The target is BrxF, the P-loop-containing protein of the BREX-3 system, from Clostridia.

Target sequence: MGRIIQYRLLQSENQTGLMRPVVYCDEKYCESLQQVSLNEKMAALLIKIKPERRTMRLERCFQEVLTNIPENSCIRDFDVLFNPAYKIDVLQLLTVANRSKSFSVLWPGTVADGKLVYAEDGYADYKEYDVEQYDITCVV

Starting nanobody, numbered sequentially along its chain: QVQLVESGGGLVQAGGSLRLSCAASGSISNILFMGWYRQAPGKQRELVAAIASSGSTYYADSVKGRFTLSRDNAKNTVYLQMNSLKPEDTAVYYCNVESARSYWGQGTQVTVSS

This is the structural model for those sequences.
């Protein structure tokens, strides 16, 4: 079950007890981490793939990026995963990937009312994620 | 609302050159690609050239060596320099920007006469 905790309380928490991935909701909380832009890395791979094949190749491209980044990186700028054509549950993808590669993420949207929110209501890429439905630690 | 505006199309003789430009009317966050598609009458729209946020480029085989894509990040503008034009290059050229959303221009006609 996912939790929302304040950053100052993260400092006092037993690190081995946190559900992973850790999801930072403010850039200042991950400034000391090595940051990796997923949009940049994915675009370099996807541009070489015909547009009609990108949906079926997306997950392989993501795994290729994960293989080549340092352990314990903070992944940021992952808007590419929210493209509705790919039909991905982004938090589920990140949770599953975290079982084999340690990383945290910087959320590219907002947090409100126990939910991680991407984009704006009325747009095709809009998503809400109920934090309690995922095995994550959301840091505010 | 962001809109893409193309310019630079027109009529040119084979072997000639044109320079297309595409400007965004606002800011687009987290761009993956900017580039150009084209559609000839009765044909499917095809990717001509694109540039990723990393600077990596793609060119369709039919235009490699003749077309050059460039961008001016300060003006949110992408350019397509089209040299050694052939009648086969005749099409409507569409500017495209990809992020988590897909943005398209209205298109600009390029006609290459023999």
């Amino acid at each position: 079950m996912g939790r929302i905790i304040q950053y100052r309380l993260l400092q006092s928490e037993n690190q081995t007890g946190l559900m992973r991935p850790v999801v930072y909701c403010d850039e200042k909380y991950c400034e000391s981490l090595q940051q990796v832009s997923l949009n940049e890395k994915m675009a370099a791979l996807l541009i070489k793939i015909k547009p009609e094949r990108r949906t079926m190749r997306l997950e392989r491209c993501f795994q290729e990026v994960l293989t080549n980044i340092p352990e314990n990186s903070c992944i940021r700028d992952f808007d590419v995963l929210f493209n509705p054509a790919y039909k991905i549950d982004v938090l589920q993808l990140l949770t599953v990937a975290n079982r084999s590669k340690s990383f945290s993420v910087l959320w590219p949207g907002t947090v409100a009312d126990g939910k991680l929110v991407y984009a704006e209501d009325g747009y095709a890429d809009y998503k809400e994620y109920d934090v309690e439905q995922y095995d994550i630690t959301c840091v505010v | 609302q962001v809109q893409l505006v193309e310019s630079g199309g027109g009529l040119v003789q084979a072997g000639g050159s044109l320079r297309l430009s595409c400007a965004a009317s606002g800011s687009i966050s987290n761009i993956l690609f900017m580039g150009w598609y084209r559609q000839a009458p009765g044909k499917q729209r095809e990717l001509v050239a694109a540039i990723a946020s990393s600077g990596s480029t793609y060119y369709a085989d039919s235009v490699k060596g003749r077309f050059t894509l460039s961008r001016d990040n300060a003006k949110n503008t992408v350019y397509l320099q089209m040299n050694s034009l052939k009648p086969e290059d005749t099409a409507v050229y569409y500017c495209n920007v990809e992020s988590a959303r897909s943005y398209w221009g209205q298109g600009t006609q390029v006609t290459v006469s023999s």

All structures and changes in binding described here are predictions, not measurements.

Q: What does F33M/S53R, in the nanobody's CDR1 and CDR2, do to binding?

A: Computed binding drops sharply. In the starting design, Phe33 rests against the target's helical residues Ala43, Leu46, Ile47 and Arg54, while Ser53 only grazes target Glu40. The mutant cannot be placed reliably on the target. Losing the flat ring or adding a bulky arginine could be responsible, and the start remains the incumbent.

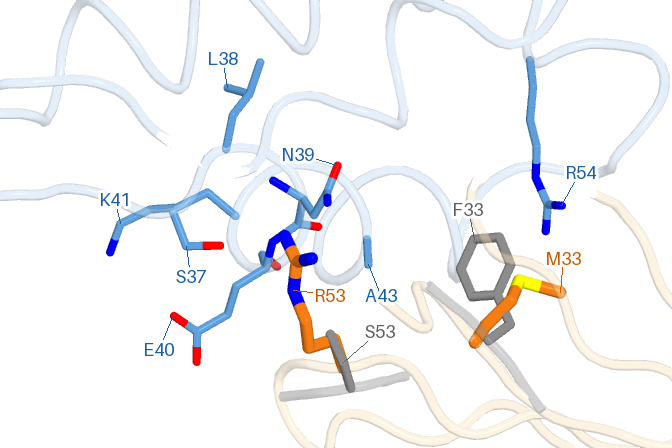
F33M/S53R laid onto the starting pose, with old side chains gray, new ones orange and target residues, including Glu40, Ala43 and Arg54, blue. Throughout, dashed lines are the polar contacts of just the one model drawn; the discussion ignores those that don't recur across predictions.

Q: How does F33I/R101K, which reaches into CDR3, fare?

A: It is predicted to bind far worse. The binder's Arg101 lies against target Tyr123 and forms a salt bridge with target Asp125. Lysine keeps the charge but lacks arginine's flat guanidinium group, just as isoleucine stays hydrophobic but lacks a ring. No dependable pose emerges, and the two effects cannot be separated.

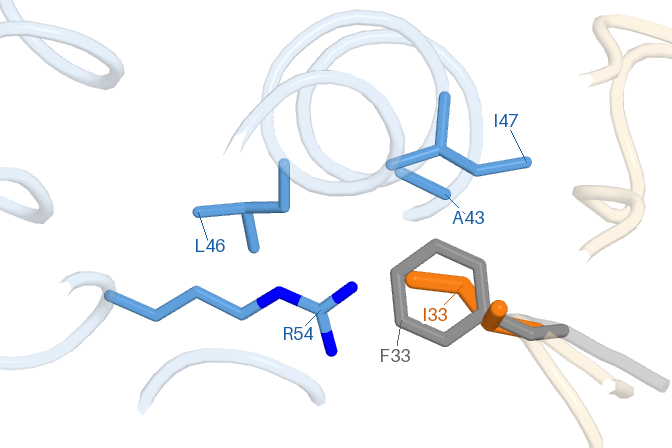
F33I beside target Ala43, Leu46, Ile47 and Arg54.

Q: What about L32T in CDR1 together with S99L in CDR3?

A: Computed binding falls steeply for L32T/S99L. The binder's Leu32 nestles among target Asn39, Ala43 and Val80, whereas Ser99 only brushes target Asn83. Threonine may be too short and polar to replace the leucine, or Leu99 may crowd the interface. The mutant's position is too uncertain to tell.

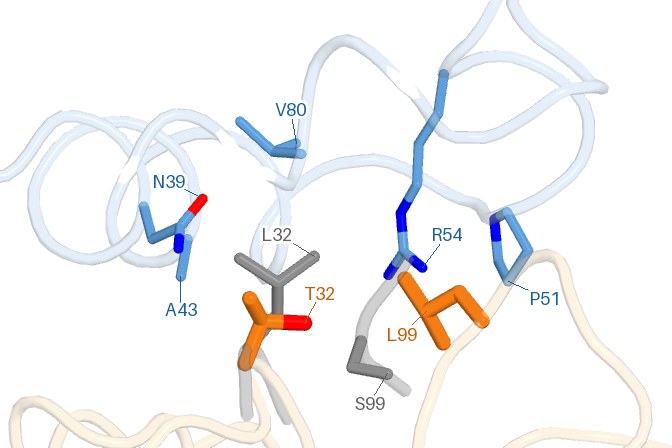
L32T/S99L laid onto the starting pose, near target Asn39, Ala43 and Val80.

Q: Suppose the changes are L32E/R101S?

A: This mutant is also predicted to bind much worse, with no trustworthy pose. Glutamate would bring a charge to the largely nonpolar spot by target Ala43 and Val80, and serine cannot form a salt bridge with target Asp125. Either could be costly.

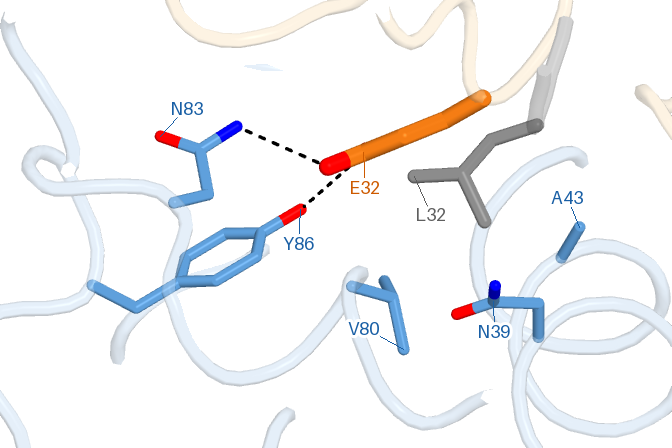
L32E beside target Asn39, Ala43 and Val80.

Q: What happens when F33M and R101K are combined?

A: Computed binding goes far down for F33M/R101K, and again the placement is unresolved. Preserving hydrophobicity at binder position 33 and charge at 101 is apparently not enough, so shape probably matters at one or both.

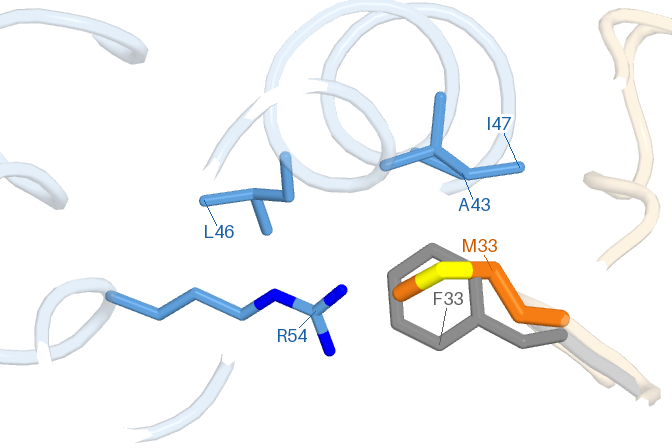
F33M beside target Ala43, Leu46, Ile47 and Arg54.

Q: How does L32W/S54T, with its second change in CDR2, compare?

A: It is predicted to bind far worse and finds no convincing pose. The binder's Ser54 only skims target Glu40, and threonine adds just a methyl group. The likelier culprit is tryptophan, which may be too large for the space Leu32 fills, though neither change is tested alone.

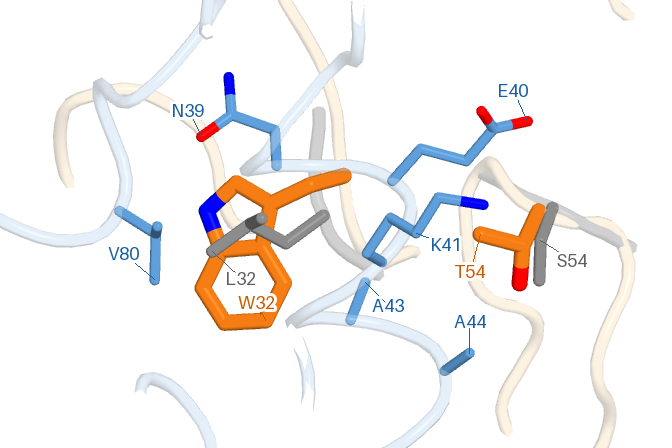
L32W/S54T laid onto the starting pose, near target Asn39, Glu40, Ala43 and Val80.

Q: What does R101S do by itself?

A: Computed binding goes down, and the pose becomes uncertain. Serine has neither the reach to cover target Tyr123 nor the charge to pair with target Asp125, so those contacts probably help anchor CDR3. The drop is smaller than with L32E/R101S, suggesting that Glu32 carries a cost of its own.

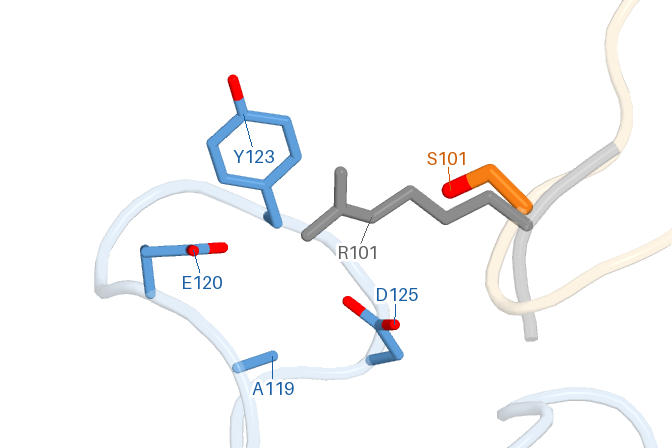
R101S laid onto the starting pose, near target Glu120, Tyr123 and Asp125.

Q: And S53Y alone?

A: The mutant is predicted to bind much worse. Ser53 makes so little contact with target Glu40 that losing it hardly explains the result. Tyrosine may be too bulky beside the target helix, but there is no reliable pose to confirm this. The start is still the incumbent.

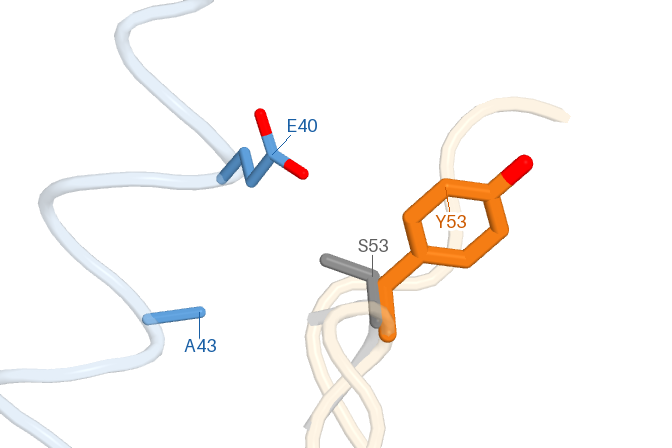
S53Y laid onto the starting pose, near target Glu40 and Ala43.

Q: What comes of S29R/F33W, both in CDR1?

A: Computed binding rises greatly, and this mutant becomes the incumbent. Ser29 has no consistent partner, but Arg29 reaches Glu120 in a target loop and forms a salt bridge. Trp33 covers the same target residues as phenylalanine: Ala43, Leu46, Ile47 and Arg54. The new charge pair and the broader ring could each contribute.

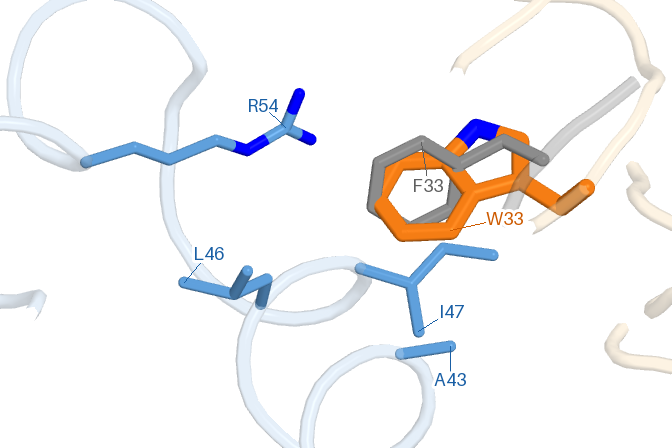
F33W beside target Ala43, Leu46, Ile47 and Arg54.

Q: From there, what does R29S/W33Y do?

A: It is predicted to bind far worse than the incumbent, and no firm pose remains. Serine gives up the salt bridge to target Glu120. The mutant differs from the start only by a hydroxyl on the ring at binder position 33, which hints that a polar tip suits the patch around target Leu46 and Ile47 poorly.

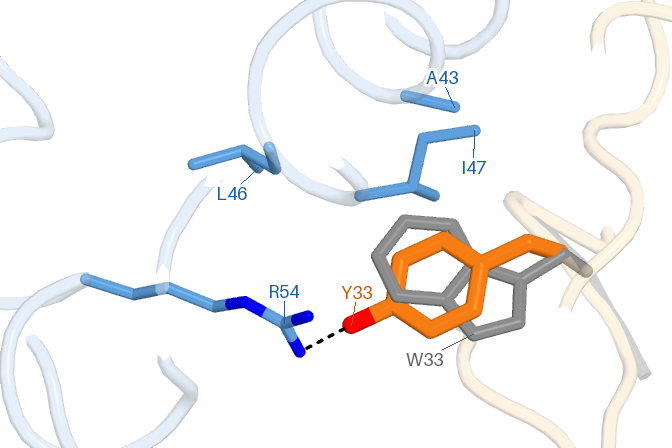
W33Y beside target Ala43, Leu46, Ile47 and Arg54.

Q: What if the incumbent receives W33F/S53V instead?

A: Computed binding goes up, giving a new incumbent that retains Arg29. Phe33 meets the same target residues as tryptophan, and compact Val53 now presses against target Glu40, where serine had no steady contact.

The pose also shifts. Binder Arg29 gains a salt bridge to target Asp79 and a hydrogen bond to the backbone of target Pro108, while binder Asn30 meets target Asp77. Binder Tyr37 loses its hydrogen bond to target Arg54, and binder Leu47 and Ala50 leave target Ile47. The gain may reflect this whole rearrangement, so valine cannot take sole credit.

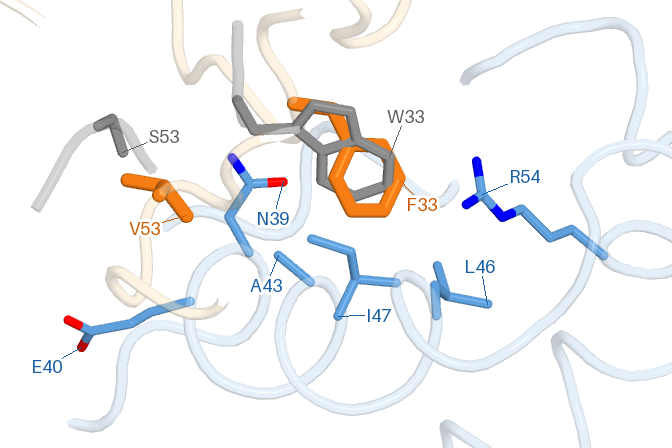
W33F/S53V near target Glu40, Ala43, Leu46, Ile47 and Arg54.

Q: How does I51D/A100Q, in CDR2 and CDR3, turn out?

A: Computed binding is about the same, so the incumbent stays. Ile51 only brushes target Ile47, and Asp51 has no lasting partner. Gln100 keeps alanine's contacts with target Asp79 and Asp125 but loses target Tyr118. In a shifted pose, binder Arg29 trades target Asp79 and Pro108 for Tyr123 and a salt bridge to Asp125. Gains and losses may roughly cancel.

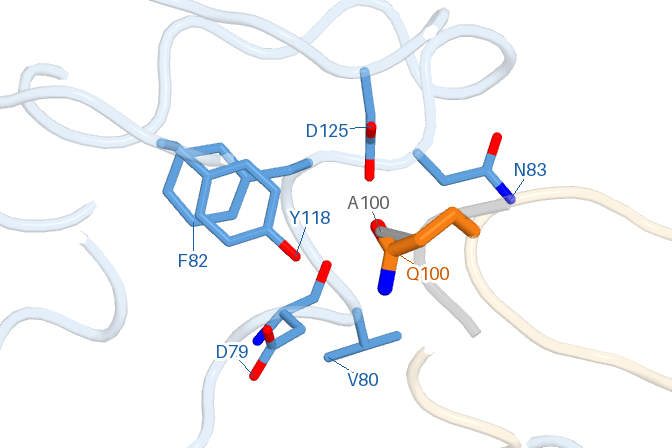
A100Q near target Asp79, Tyr118 and Asp125.

Q: What follows from changing the CDR1 neighbors with R29V/N30Y?

A: The mutant is predicted to bind far worse. Val29 only grazes target Asp79, losing arginine's salt bridge and its hydrogen bond to target Pro108. Asn30 hydrogen-bonds to target Asp79 and, through its own backbone, to target Asn39. Tyr30 still touches both, but bonds to the Asp79 backbone and leaves target Asp77. The pose moves, and binder Ala52 loses target Ala43. Lost charge, added bulk or both may be to blame.

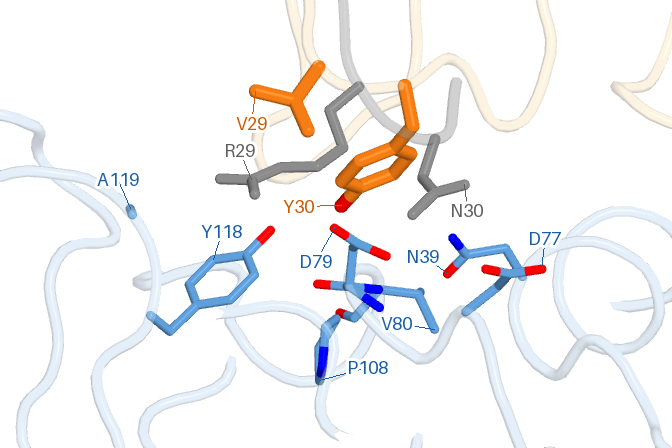
R29V/N30Y near target Asn39, Asp77, Asp79 and Pro108.

Q: What about N30G alone?

A: Computed binding goes up, and Gly30 joins the incumbent. Glycine gives up asparagine's hydrogen bonds and barely reaches target Asn39 and Asp79, so its own contacts do not explain the gain. A more flexible CDR1 may let other residues settle. Binder Arg29 leaves target Asp79 and Pro108 for a salt bridge with Glu120, binder Ser54 gains target Glu40, and binder Ala100 loses target Asp79.

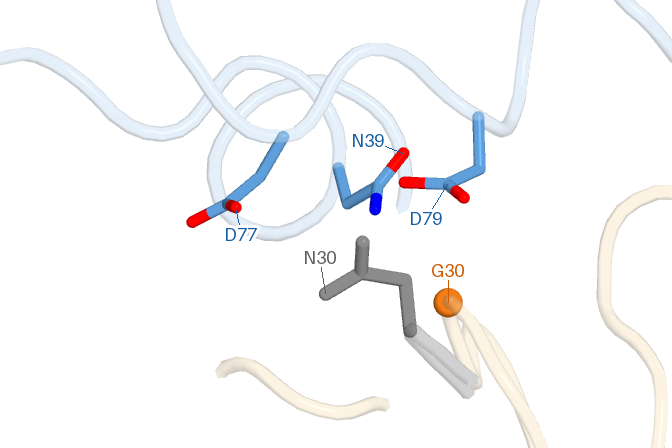
N30G near target Asn39, Asp77 and Asp79.

Q: How does V53K/A100N compare?

A: It is predicted to bind worse and is set aside. Lys53 does add a salt bridge to target Glu40. However, Asn100 exchanges alanine's contacts with target Phe82 and Tyr118 for Asn83 and a hydrogen bond to the Asp79 backbone, keeping Asp125. Binder Leu47, Ala52 and Ser54 also lose target Pro51, Ile47 and Glu40, respectively. The new polar bonds apparently do not repay the lost packing.

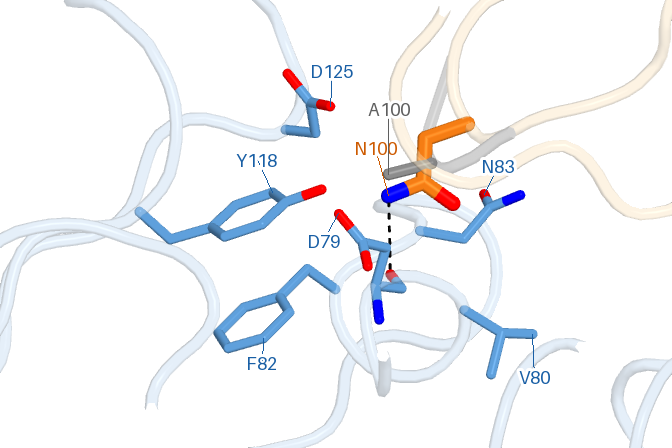
A100N near target Asp79, Phe82, Asn83, Tyr118 and Asp125.

Q: What does R29S/S54N do?

A: Computed binding is essentially unchanged, and the incumbent stands. Ser29 loses arginine's contact with target Tyr118 and its salt bridge to Glu120. Asn54 lies against target Glu40 and Ala44 as serine does, and binder Ser56 gains target Ile47. Either CDR2 compensates, or Arg29 matters less in this design than its contacts suggest.

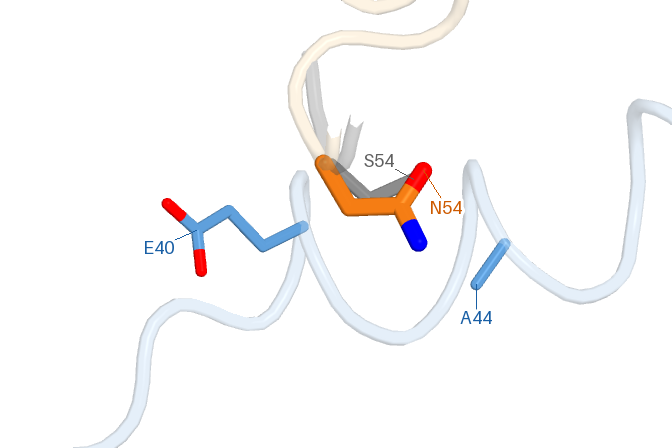
S54N beside target Glu40 and Ala44.

The best design overall carries S29R/N30G/S53V. It is predicted to bind far better than the start, with a confidently modelled interface.

Final sequence: QVQLVESGGGLVQAGGSLRLSCAASGSIRGILFMGWYRQAPGKQRELVAAIAVSGSTYYADSVKGRFTLSRDNAKNTVYLQMNSLKPEDTAVYYCNVESARSYWGQGTQVTVSS

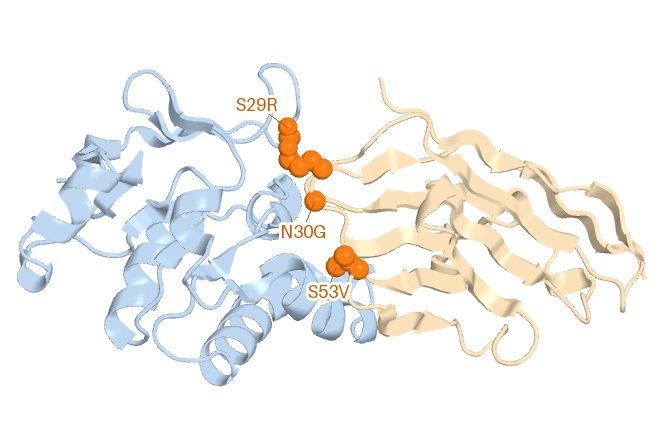
The whole final complex, with the target pale blue, the binder pale orange and the side chains that differ from the start as orange spheres.

The predictions favor a hydrophobic core on the target's helices: binder Leu32 against Asn39, Ala43 and Val80, and phenylalanine or tryptophan at binder position 33 against Ala43, Leu46, Ile47 and Arg54. Binder Leu47, Ala52 and Tyr58 extend this core over target Pro51 and Ile47. Beside target Glu40, they favor a compact valine at binder position 53 and accept serine or asparagine at 54.

At the target's acidic loop, they favor binder Arg101, which pairs with Glu120 and Asp125 and lies on Tyr123. Binder Arg29 also pairs with Glu120 but appears more replaceable. Glycine is preferred to asparagine at binder position 30, and alanine at 100 fits against target Phe82 and Tyr118.

In the binder, the predictions argue most directly against tyrosine at 53 and serine at 101. Evidence from paired changes also warns against replacing Leu32, putting methionine, isoleucine or tyrosine at 33, substituting lysine at 101, or giving up close packing for an extra polar bond.